# An antibody Fv against a Chitinophaga DUF4625 protein

The binder covers a patch of β-strands and neighbouring loops on a DUF4625 domain-containing protein from Chitinophaga, a surface that mixes aromatic, aliphatic and polar side chains.

Target sequence: MKRLIAIVLSAAIWVGCKKEDTTPAKPTAANIEIGTANEKKGYVGKDFHFNADVKAADKIDSVWIQIVQHSGNWQLVQGWAEYKGLRNTNVHKHFYIPTDAPTGSFDFYFRVKDQNGSLLEIKEPFTILEK

Starting Fv: VH: EVQLQQSGPELVKPGASVKMSCKASGYTLTSSVMHWVKQKPGQGLEWIGYILLKSGTTKYNEKFKGKATLTSDKSSSTAYMELSSLTSEDSAVYYCARSRNLDYWGQGTLVTVSA VL: DIVMTQSPATLSVTPGDRVSLSCRASQSVDMQLHWYRQKSHESPRLLIKYVMFRASGIPSRFSGSGSGSDFTLSINSVEPEDVGVYYCQNNPGDTWTFGSGTKLEIK

Predicted structure:
């Protein structure tokens, strides 16, 4: 069992008993920065910083973010094909917040789908401001 | 339900100007980017520009700078487009469409430029 | 400017056929690629946003795929009401650009 073997190599929380688990591991992310200093803000027409360290035992298929307006119909999806097939990578991207973006409250989604179809989804509050 | 109601057809002479409207209903002003799109008869779609109804901020396709002027009246939730110095190349249907993804479209305004 | 090339220009089909419509961008547009259908004498209607996400109310027979600069709209089983012109569109940055269109018609 893949999970049982990993457990044997893991920290003390698995001392002792084992049950077999055939469920594939989904991708994980760490060191997530949404905006400079993880402030979770973007500024209309200005550069925006995103960072995440991604691990995907079953290899990355696709990586994208989605920014969705709370009280409206504006959204943005940004995705990157260059990470396909990688098991460990740093996703460090800059892009401009579009000039058509409204100000206010949003949800920020970060998603990683692996080649086995498992999905990591991280959701955080997000604000777009005038600079 | 979202509705975009556009003004009726226009028959105009070369050199004149025309102003058309797009009245929005069924959603809030805070989500109010409005795009304009041109379609000549039997041809494809061409993006003109957008206006943010709340702020009046505009962005234009370079091809339409000087040709099209976008304005709005947020109290009536209405976007306007004026076309100036009309020629036969301006004969087309003009659509308004909302949001970044153009998820709802008006019925179109036919402009015919004829001597 | 990014040029969007659609093929074929016209596609004649029988109801029930599975069809694929191609859209190619002159450079990578990442996921900034969307699909619209325009029926005769009607306004365009959003079908697929961001390559693969169906818009609200769009039947499951429509799907999108692709990456980078090459994209496909698929119709699993064409119905008579699917007749119309299909446009792809990109909007990286602050510019909205439509493809040349594919006309779908019934034999």
């Amino acid at each position: 069992m893949k999970r049982l073997i990993a457990i044997v190599l893991s920290a003390a929380i698995w001392v002792g008993c084992k049950k077999e688990d055939t469920t594939p591991a989904k991708p994980t992310a760490a060191n997530i920065e949404i905006g400079t200093a993880n402030e979770k803000k973007g500024y209309v027409g200005k550069d925006f910083h995103f960072n995440a360290d991604v691990k995907a035992a079953d290899k990355i298929d696709s990586v994208w973010i989605q920014i969705v307006q709370h009280s409206g119909n504006w959204q943005l999806v940004q995705g990157w094909a260059e990470y396909k097939g990688l098991r460990n990578t740093n996703v460090h991207k800059h892009f401009y917040i579009p000039t058509d973006a409204p100000t206010g409250s949003f949800d920020f989604y970060f998603r990683v789908k692996d080649q086995n179809g498992s999905l990591l989804e991280i959701k955080e509050p997000f604000t777009i401001l005038e600079k | 339900e979202v509705q975009l109601q556009q003004s009726g057809p226009e028959l105009v002479k070369p050199g004149a100007s025309v102003k058309m409207s797009c009245k929005a209903s069924g959603y809030t002003l805070t989500s109010s980017v409005m795009h304009w799109v041109k379609q000549k008869p039997g041809q494809g779609l061409e993006w003109i520009g957008y206006i943010l109804l709340k702020s009046g901020t505009t962005k234009y396709n370079e091809k339409f700078k000087g040709k099209a002027t976008l304005t709005s009246d947020k109290s009536s939730s209405t976007a306007y487009m004026e076309l100036s110095s009309l020629t036969s190349e301006d004969s087309a249907v003009y659509y308004c469409a909302r949001s970044r993804n153009l998820d709802y479209w008006g019925q179109g305004t036919l402009v015919t430029v004829s001597a | 400017d990014i040029v969007m090339t659609q093929s074929p220009a016209t596609l004649s089909v029988t109801p029930g056929d599975r069809v694929s419509l191609s859209c190619r961008a002159s450079q990578s547009v990442d996921m900034q690629l969307h699909w619209y259908r325009q029926k005769s004498h009607e306004s365009p209607r959003l079908l697929i946003k961001y390559v693969m996400f169906r818009a609200s109310g769009i039947p499951s027979r429509f799907s999108g795929s692709g990456s980078g600069s090459d994209f496909t709209l698929s119709i699993n089983s064409v119905e008579p009401e699917d007749v119309g012109v299909y446009y792809c569109q990109n909007n990286p940055g602050d510019t909205w650009t439509f493809g040349s269109g594919t006309k779908l018609e019934i034999k």

Every structure and binding outcome here is predicted from a model of the interface, and none is measured. Numbering is sequential along each chain, without an antibody scheme. Binder residues are marked VH or VL, and unmarked residues belong to the target.

At the start, VL lies against the strand residues Trp64, Leu76, Val77 and Gly79, while VH meets a loop carrying Pro98 and Asp100. Each design is made from, and compared with, the best so far, called the incumbent.

## VL position 32 and the target strand

Q: Would VL p.Gln32Asn leave the Fv binding any differently from the incumbent?

A: Yes, it is predicted to bind more weakly. VL Gln32, in CDR-L1, hydrogen-bonds to the backbone of Val77, whereas asparagine only grazes that residue. The amide is kept but sits one methylene closer to its own backbone, so it probably falls short.

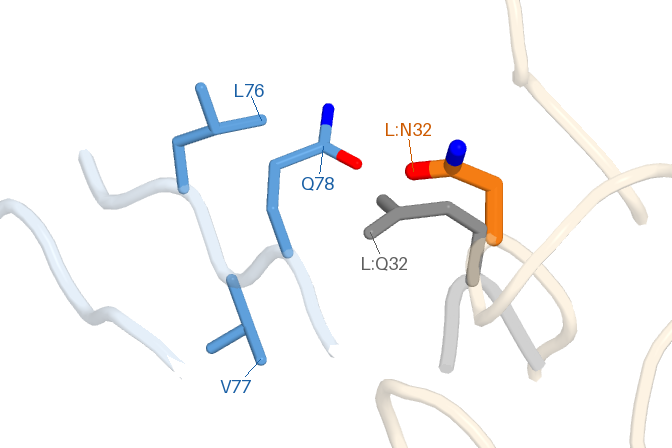
VL p.Gln32Asn, with the old side chain in gray, the new one in orange and target Leu76, Val77 and Gln78 in blue. Here and below, any dashes link polar atoms that lie close in one sampled model; the discussion ignores those that don't recur across predictions.

Q: Is binding lost with VL p.Gln32Arg?

A: Yes, predicted binding declines sharply. Arginine trades the Val77 backbone bond for a hydrogen bond to Gln78, and the Fv shifts on the target. The longer, charged side chain may fit only by disturbing the surrounding interface.

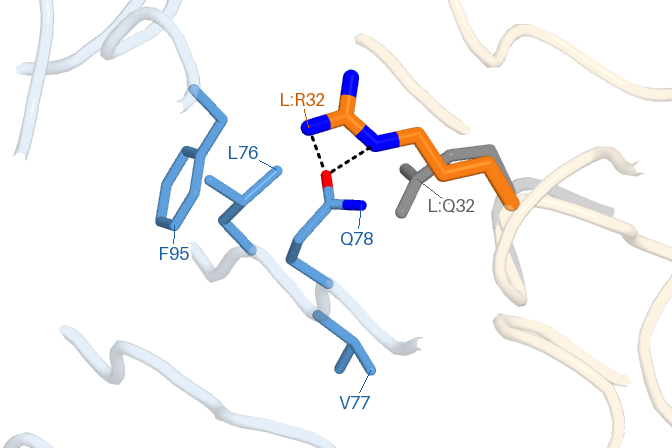
VL p.Gln32Arg beside target Leu76, Val77, Gln78 and Phe95.

Q: Does VL p.Gln32Trp strengthen the hold on the target?

A: No, modelled binding gets much weaker. The Fv can no longer be placed reliably, so the new contacts are unknown. A bulky indole is plausibly a poor substitute for a slim amide against the backbone. VL Gln32 stays.

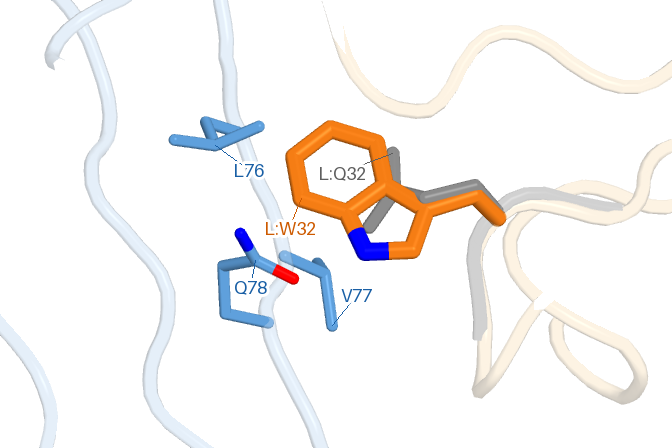
VL p.Gln32Trp laid onto the earlier pose, near target Leu76, Val77 and Gln78.

## Along the strand and around the Asp100 loop

Q: What does VH p.Leu52Ala + VL p.Tyr50Met do to binding?

A: It severely impairs predicted binding. In the incumbent, VH Leu52 of CDR-H2 rests against Asp100, and VL Tyr50 of CDR-L2 covers Leu76 and Val77. The variant has no dependable bound model. Losing most of a leucine or an aromatic ring could each cost packing, but this design cannot separate the two.

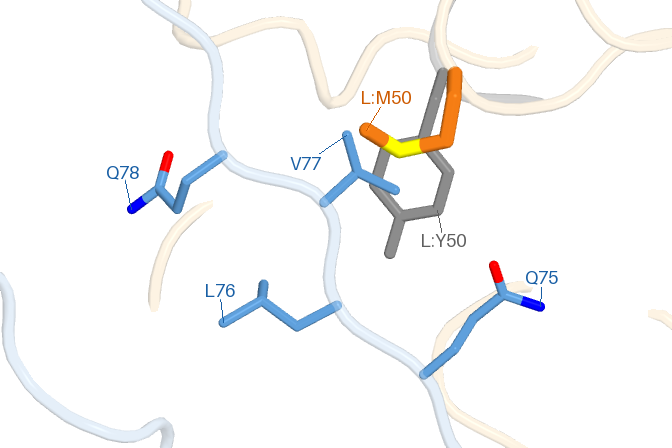
VL p.Tyr50Met laid onto the earlier pose, near target Gln75, Leu76, Val77 and Gln78.

Q: Can you tell whether VL p.Asp30Ile + VL p.Lys49Leu improves or worsens binding?

A: It is predicted to worsen it greatly. VL Asp30 in CDR-L1 only brushes Gly79, as framework VL Lys49 does Gln75. Such faint contacts do not explain why the variant's placement becomes uncertain. Both mutations make a charged position hydrophobic, which may suit a polar rim badly.

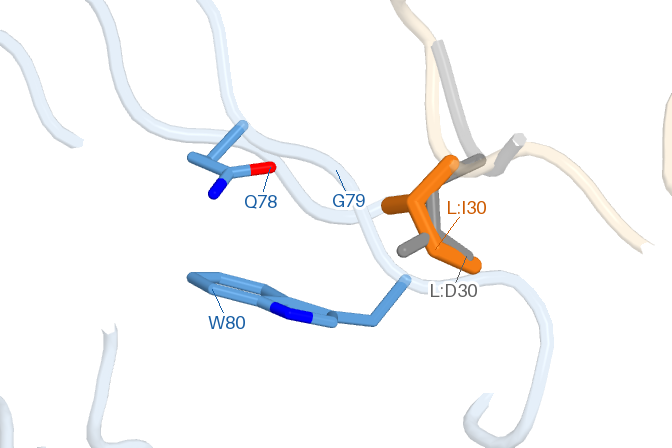
VL p.Asp30Ile laid onto the earlier pose, near target Gln78, Gly79 and Trp80.

Q: How does VH p.Arg100Lys change affinity for the target?

A: It is expected to lower it steeply. VH Arg100, in CDR-H3, lies against Pro98 and forms a salt bridge with the target's Asp100. Lysine keeps the charge, yet no trustworthy arrangement emerges. This suggests that the reach, flat shape or multiple hydrogen-bond donors of arginine matter too.

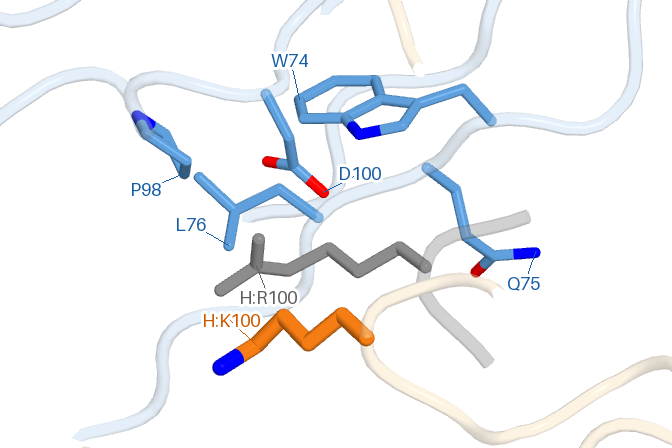
VH p.Arg100Lys among target Trp74, Gln75, Leu76, Pro98 and Asp100.

Q: Would VL p.Tyr50Val make the Fv bind any differently?

A: Yes, far more weakly in the prediction. Tyrosine spans Leu76 and Val77, while with valine the binding geometry is unresolved. Hydrophobicity alone seems insufficient, perhaps because a short, branched side chain cannot cover the same stretch of strand.

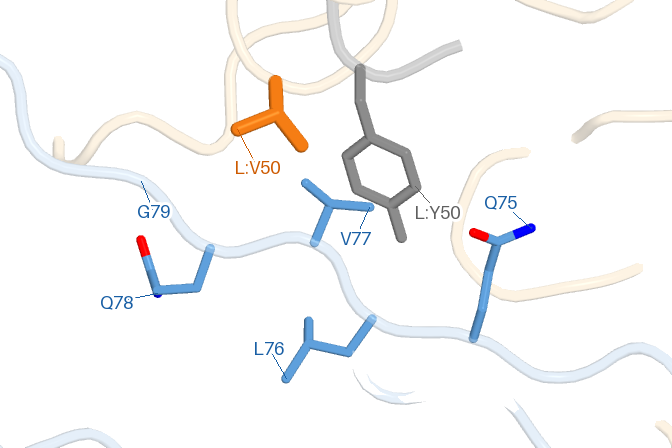
VL p.Tyr50Val beside target residues Gln75 to Gly79.

Q: Is binding lost with VH p.Thr30Ser?

A: No, predicted binding is roughly preserved. VH Thr30 in CDR-H1 just skims Pro102, and serine makes no lasting contact, so the missing methyl group apparently contributes little. With no clear gain, the mutation is not carried forward.

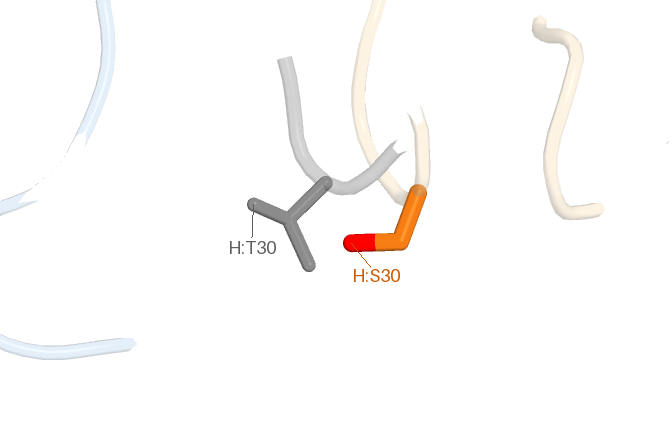
VH p.Thr30Ser, with the old binder laid onto the new pose and no target residue close enough to draw.

Q: Does VL p.Tyr50Thr strengthen the hold on the target?

A: No, computed binding gets much weaker. The ring that covers Leu76 and Val77 is gone, and the model cannot settle on a placement. Threonine is shaped like valine but carries a hydroxyl. Their shared outcome points to a need for tyrosine's size or ring.

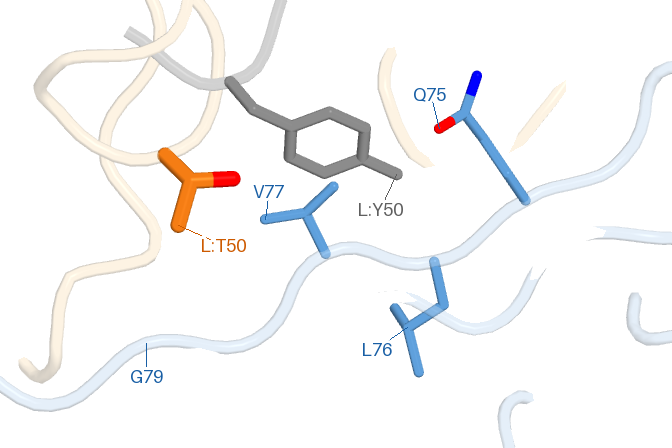
VL p.Tyr50Thr beside target Gln75, Leu76, Val77 and Gly79.

Q: What does VH p.Val33Tyr do to binding?

A: It badly impairs modelled binding. VH Val33 in CDR-H1 sits against the target's Asp100, and the tyrosine variant yields no reliable complex. A likely reason is that this loop leaves too little room for a large ring. The starting Fv remains the incumbent.

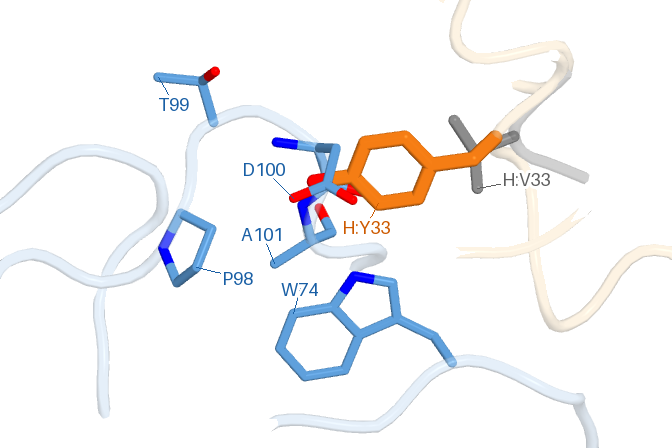
VH p.Val33Tyr laid onto the earlier pose, near target Trp74 and Pro98 to Ala101.

## The interface rim and the VH loops

Q: Can you tell whether VH p.Tyr50His + VL p.Asp30Glu improves or worsens binding?

A: It improves predicted binding, and both mutations enter the incumbent. Where VL Asp30 hardly reaches Gly79, VL Glu30 makes a backbone-to-backbone hydrogen bond with it and leans on Trp80. VH Tyr50 in CDR-H2 has only a glancing contact with Thr99, and histidine has no steady one. Elsewhere, VL Phe53 loses its packing against Trp64.

Glutamate keeps the charge and adds a methylene, which may help CDR-L1 settle against the strand. Any effect on the new bond is indirect, since main-chain atoms form it. Neither mutation is tried alone, so the gain belongs to the pair.

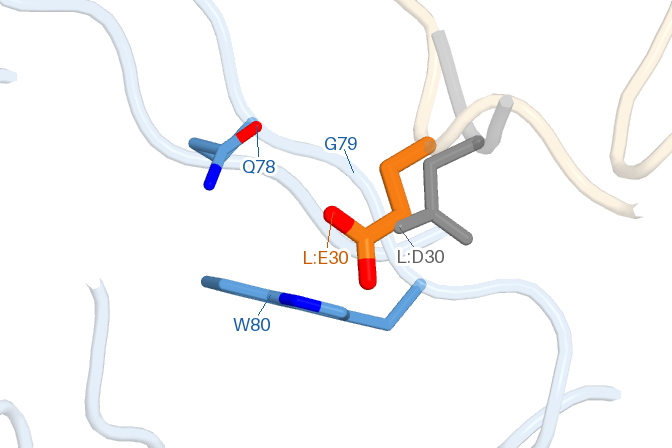
VL p.Asp30Glu beside target Gln78, Gly79 and Trp80.

Q: How does VH p.Leu52Lys + VH p.Asp103Ile change affinity?

A: It is predicted to lower it greatly. VH Leu52 now rests on Thr99, and VH Asp103 in CDR-H3 lightly touches Asn73. The variant's contacts cannot be assigned with confidence. A charge at a packing position could be costly, as could a hydrophobic replacement that alters CDR-H3, and either or both may be responsible.

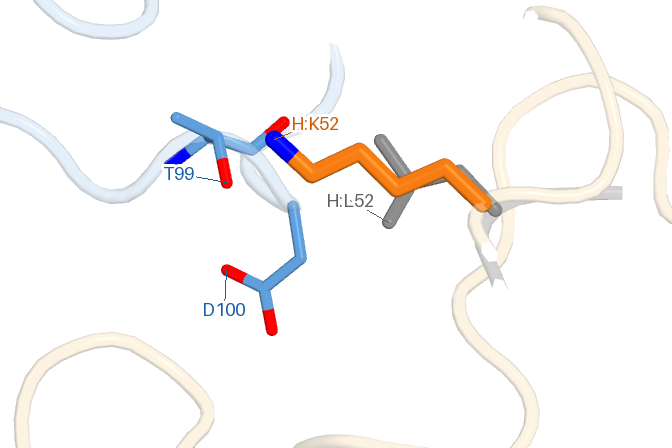
VH p.Leu52Lys laid onto the earlier pose, near target Thr99 and Asp100.

Q: Would VH p.Arg100Ile leave binding any different from the incumbent's?

A: Yes, it is computed to be far weaker. The arginine presses against the target's Pro98 and Asp100 and pairs with the latter's charge. Isoleucine cannot form that salt bridge, and no convincing bound arrangement appears. Together with the lysine result, this implies that neither charge nor hydrophobic bulk alone replaces arginine.

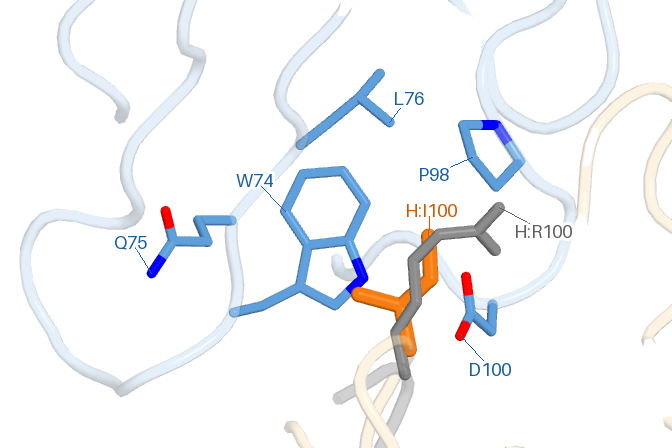
VH p.Arg100Ile among target Trp74, Gln75, Leu76, Pro98 and Asp100.

Q: Is binding lost with VH p.Arg98Lys?

A: No, predicted binding increases, and this design becomes the incumbent. VH Arg98, at the base of CDR-H3, scarcely meets Asn73, and lysine has no stable target contact. The gains appear elsewhere: VH Tyr104 hydrogen-bonds to Asn73, VH Arg100 adds packing against Trp74, and VH Leu52 regains the target's Asp100. VL Glu30, however, loses its packing with Trp80. The smaller lysine may let CDR-H3 seat its other residues better.

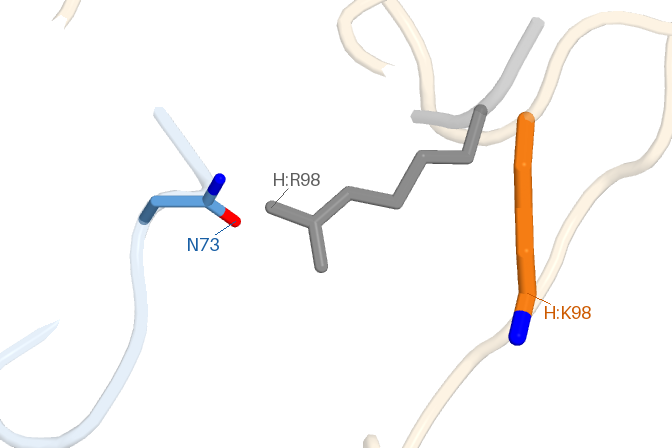
VH p.Arg98Lys near target Asn73.

## The whole interface

The best design is VH p.Tyr50His + VH p.Arg98Lys + VL p.Asp30Glu. It is predicted to bind far better than the starting Fv, with a confidently modelled interface.

Final Fv: VH: EVQLQQSGPELVKPGASVKMSCKASGYTLTSSVMHWVKQKPGQGLEWIGHILLKSGTTKYNEKFKGKATLTSDKSSSTAYMELSSLTSEDSAVYYCAKSRNLDYWGQGTLVTVSA VL: DIVMTQSPATLSVTPGDRVSLSCRASQSVEMQLHWYRQKSHESPRLLIKYVMFRASGIPSRFSGSGSGSDFTLSINSVEPEDVGVYYCQNNPGDTWTFGSGTKLEIK

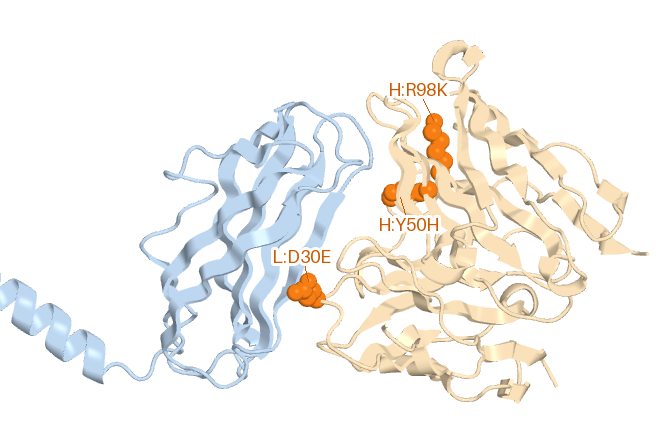
The final complex, with the target in pale blue, the binder in pale orange and side chains that differ from the start as orange spheres.

On the target's loop, the predictions favor arginine at VH 100, forming a salt bridge with Asp100 and lying against Trp74 and Pro98. Aliphatic side chains support it, with VH Val33 against Asp100 and VH Leu52 against Thr99 and Asp100. VH Tyr104 adds a hydrogen bond to Asn73 when VH 98 is lysine. VL Asp94 lies near the like-charged Asp100, a possible repulsion that remains untested.

Along the strands, they favor tyrosine at VL 50, covering Gln75 to Val77 and bonding to the Gln75 backbone, and glutamine at VL 32, which bonds to Gln78 in the final model. VL Glu30, introduced together with VH His50, bonds to Gln78 and the Gly79 backbone. Hydrophobic side chains complete this face: VL Met31 and VL Met52 meet Trp64, and VL Phe53 meets Gln66.

The predictions argue against replacing VH Arg100 even with lysine, shrinking VL Tyr50, resizing VL Gln32 or putting a large ring at VH 33. Less certainly, since the evidence comes from paired mutations, they also disfavor replacing VH Leu52 and making charged rim positions hydrophobic.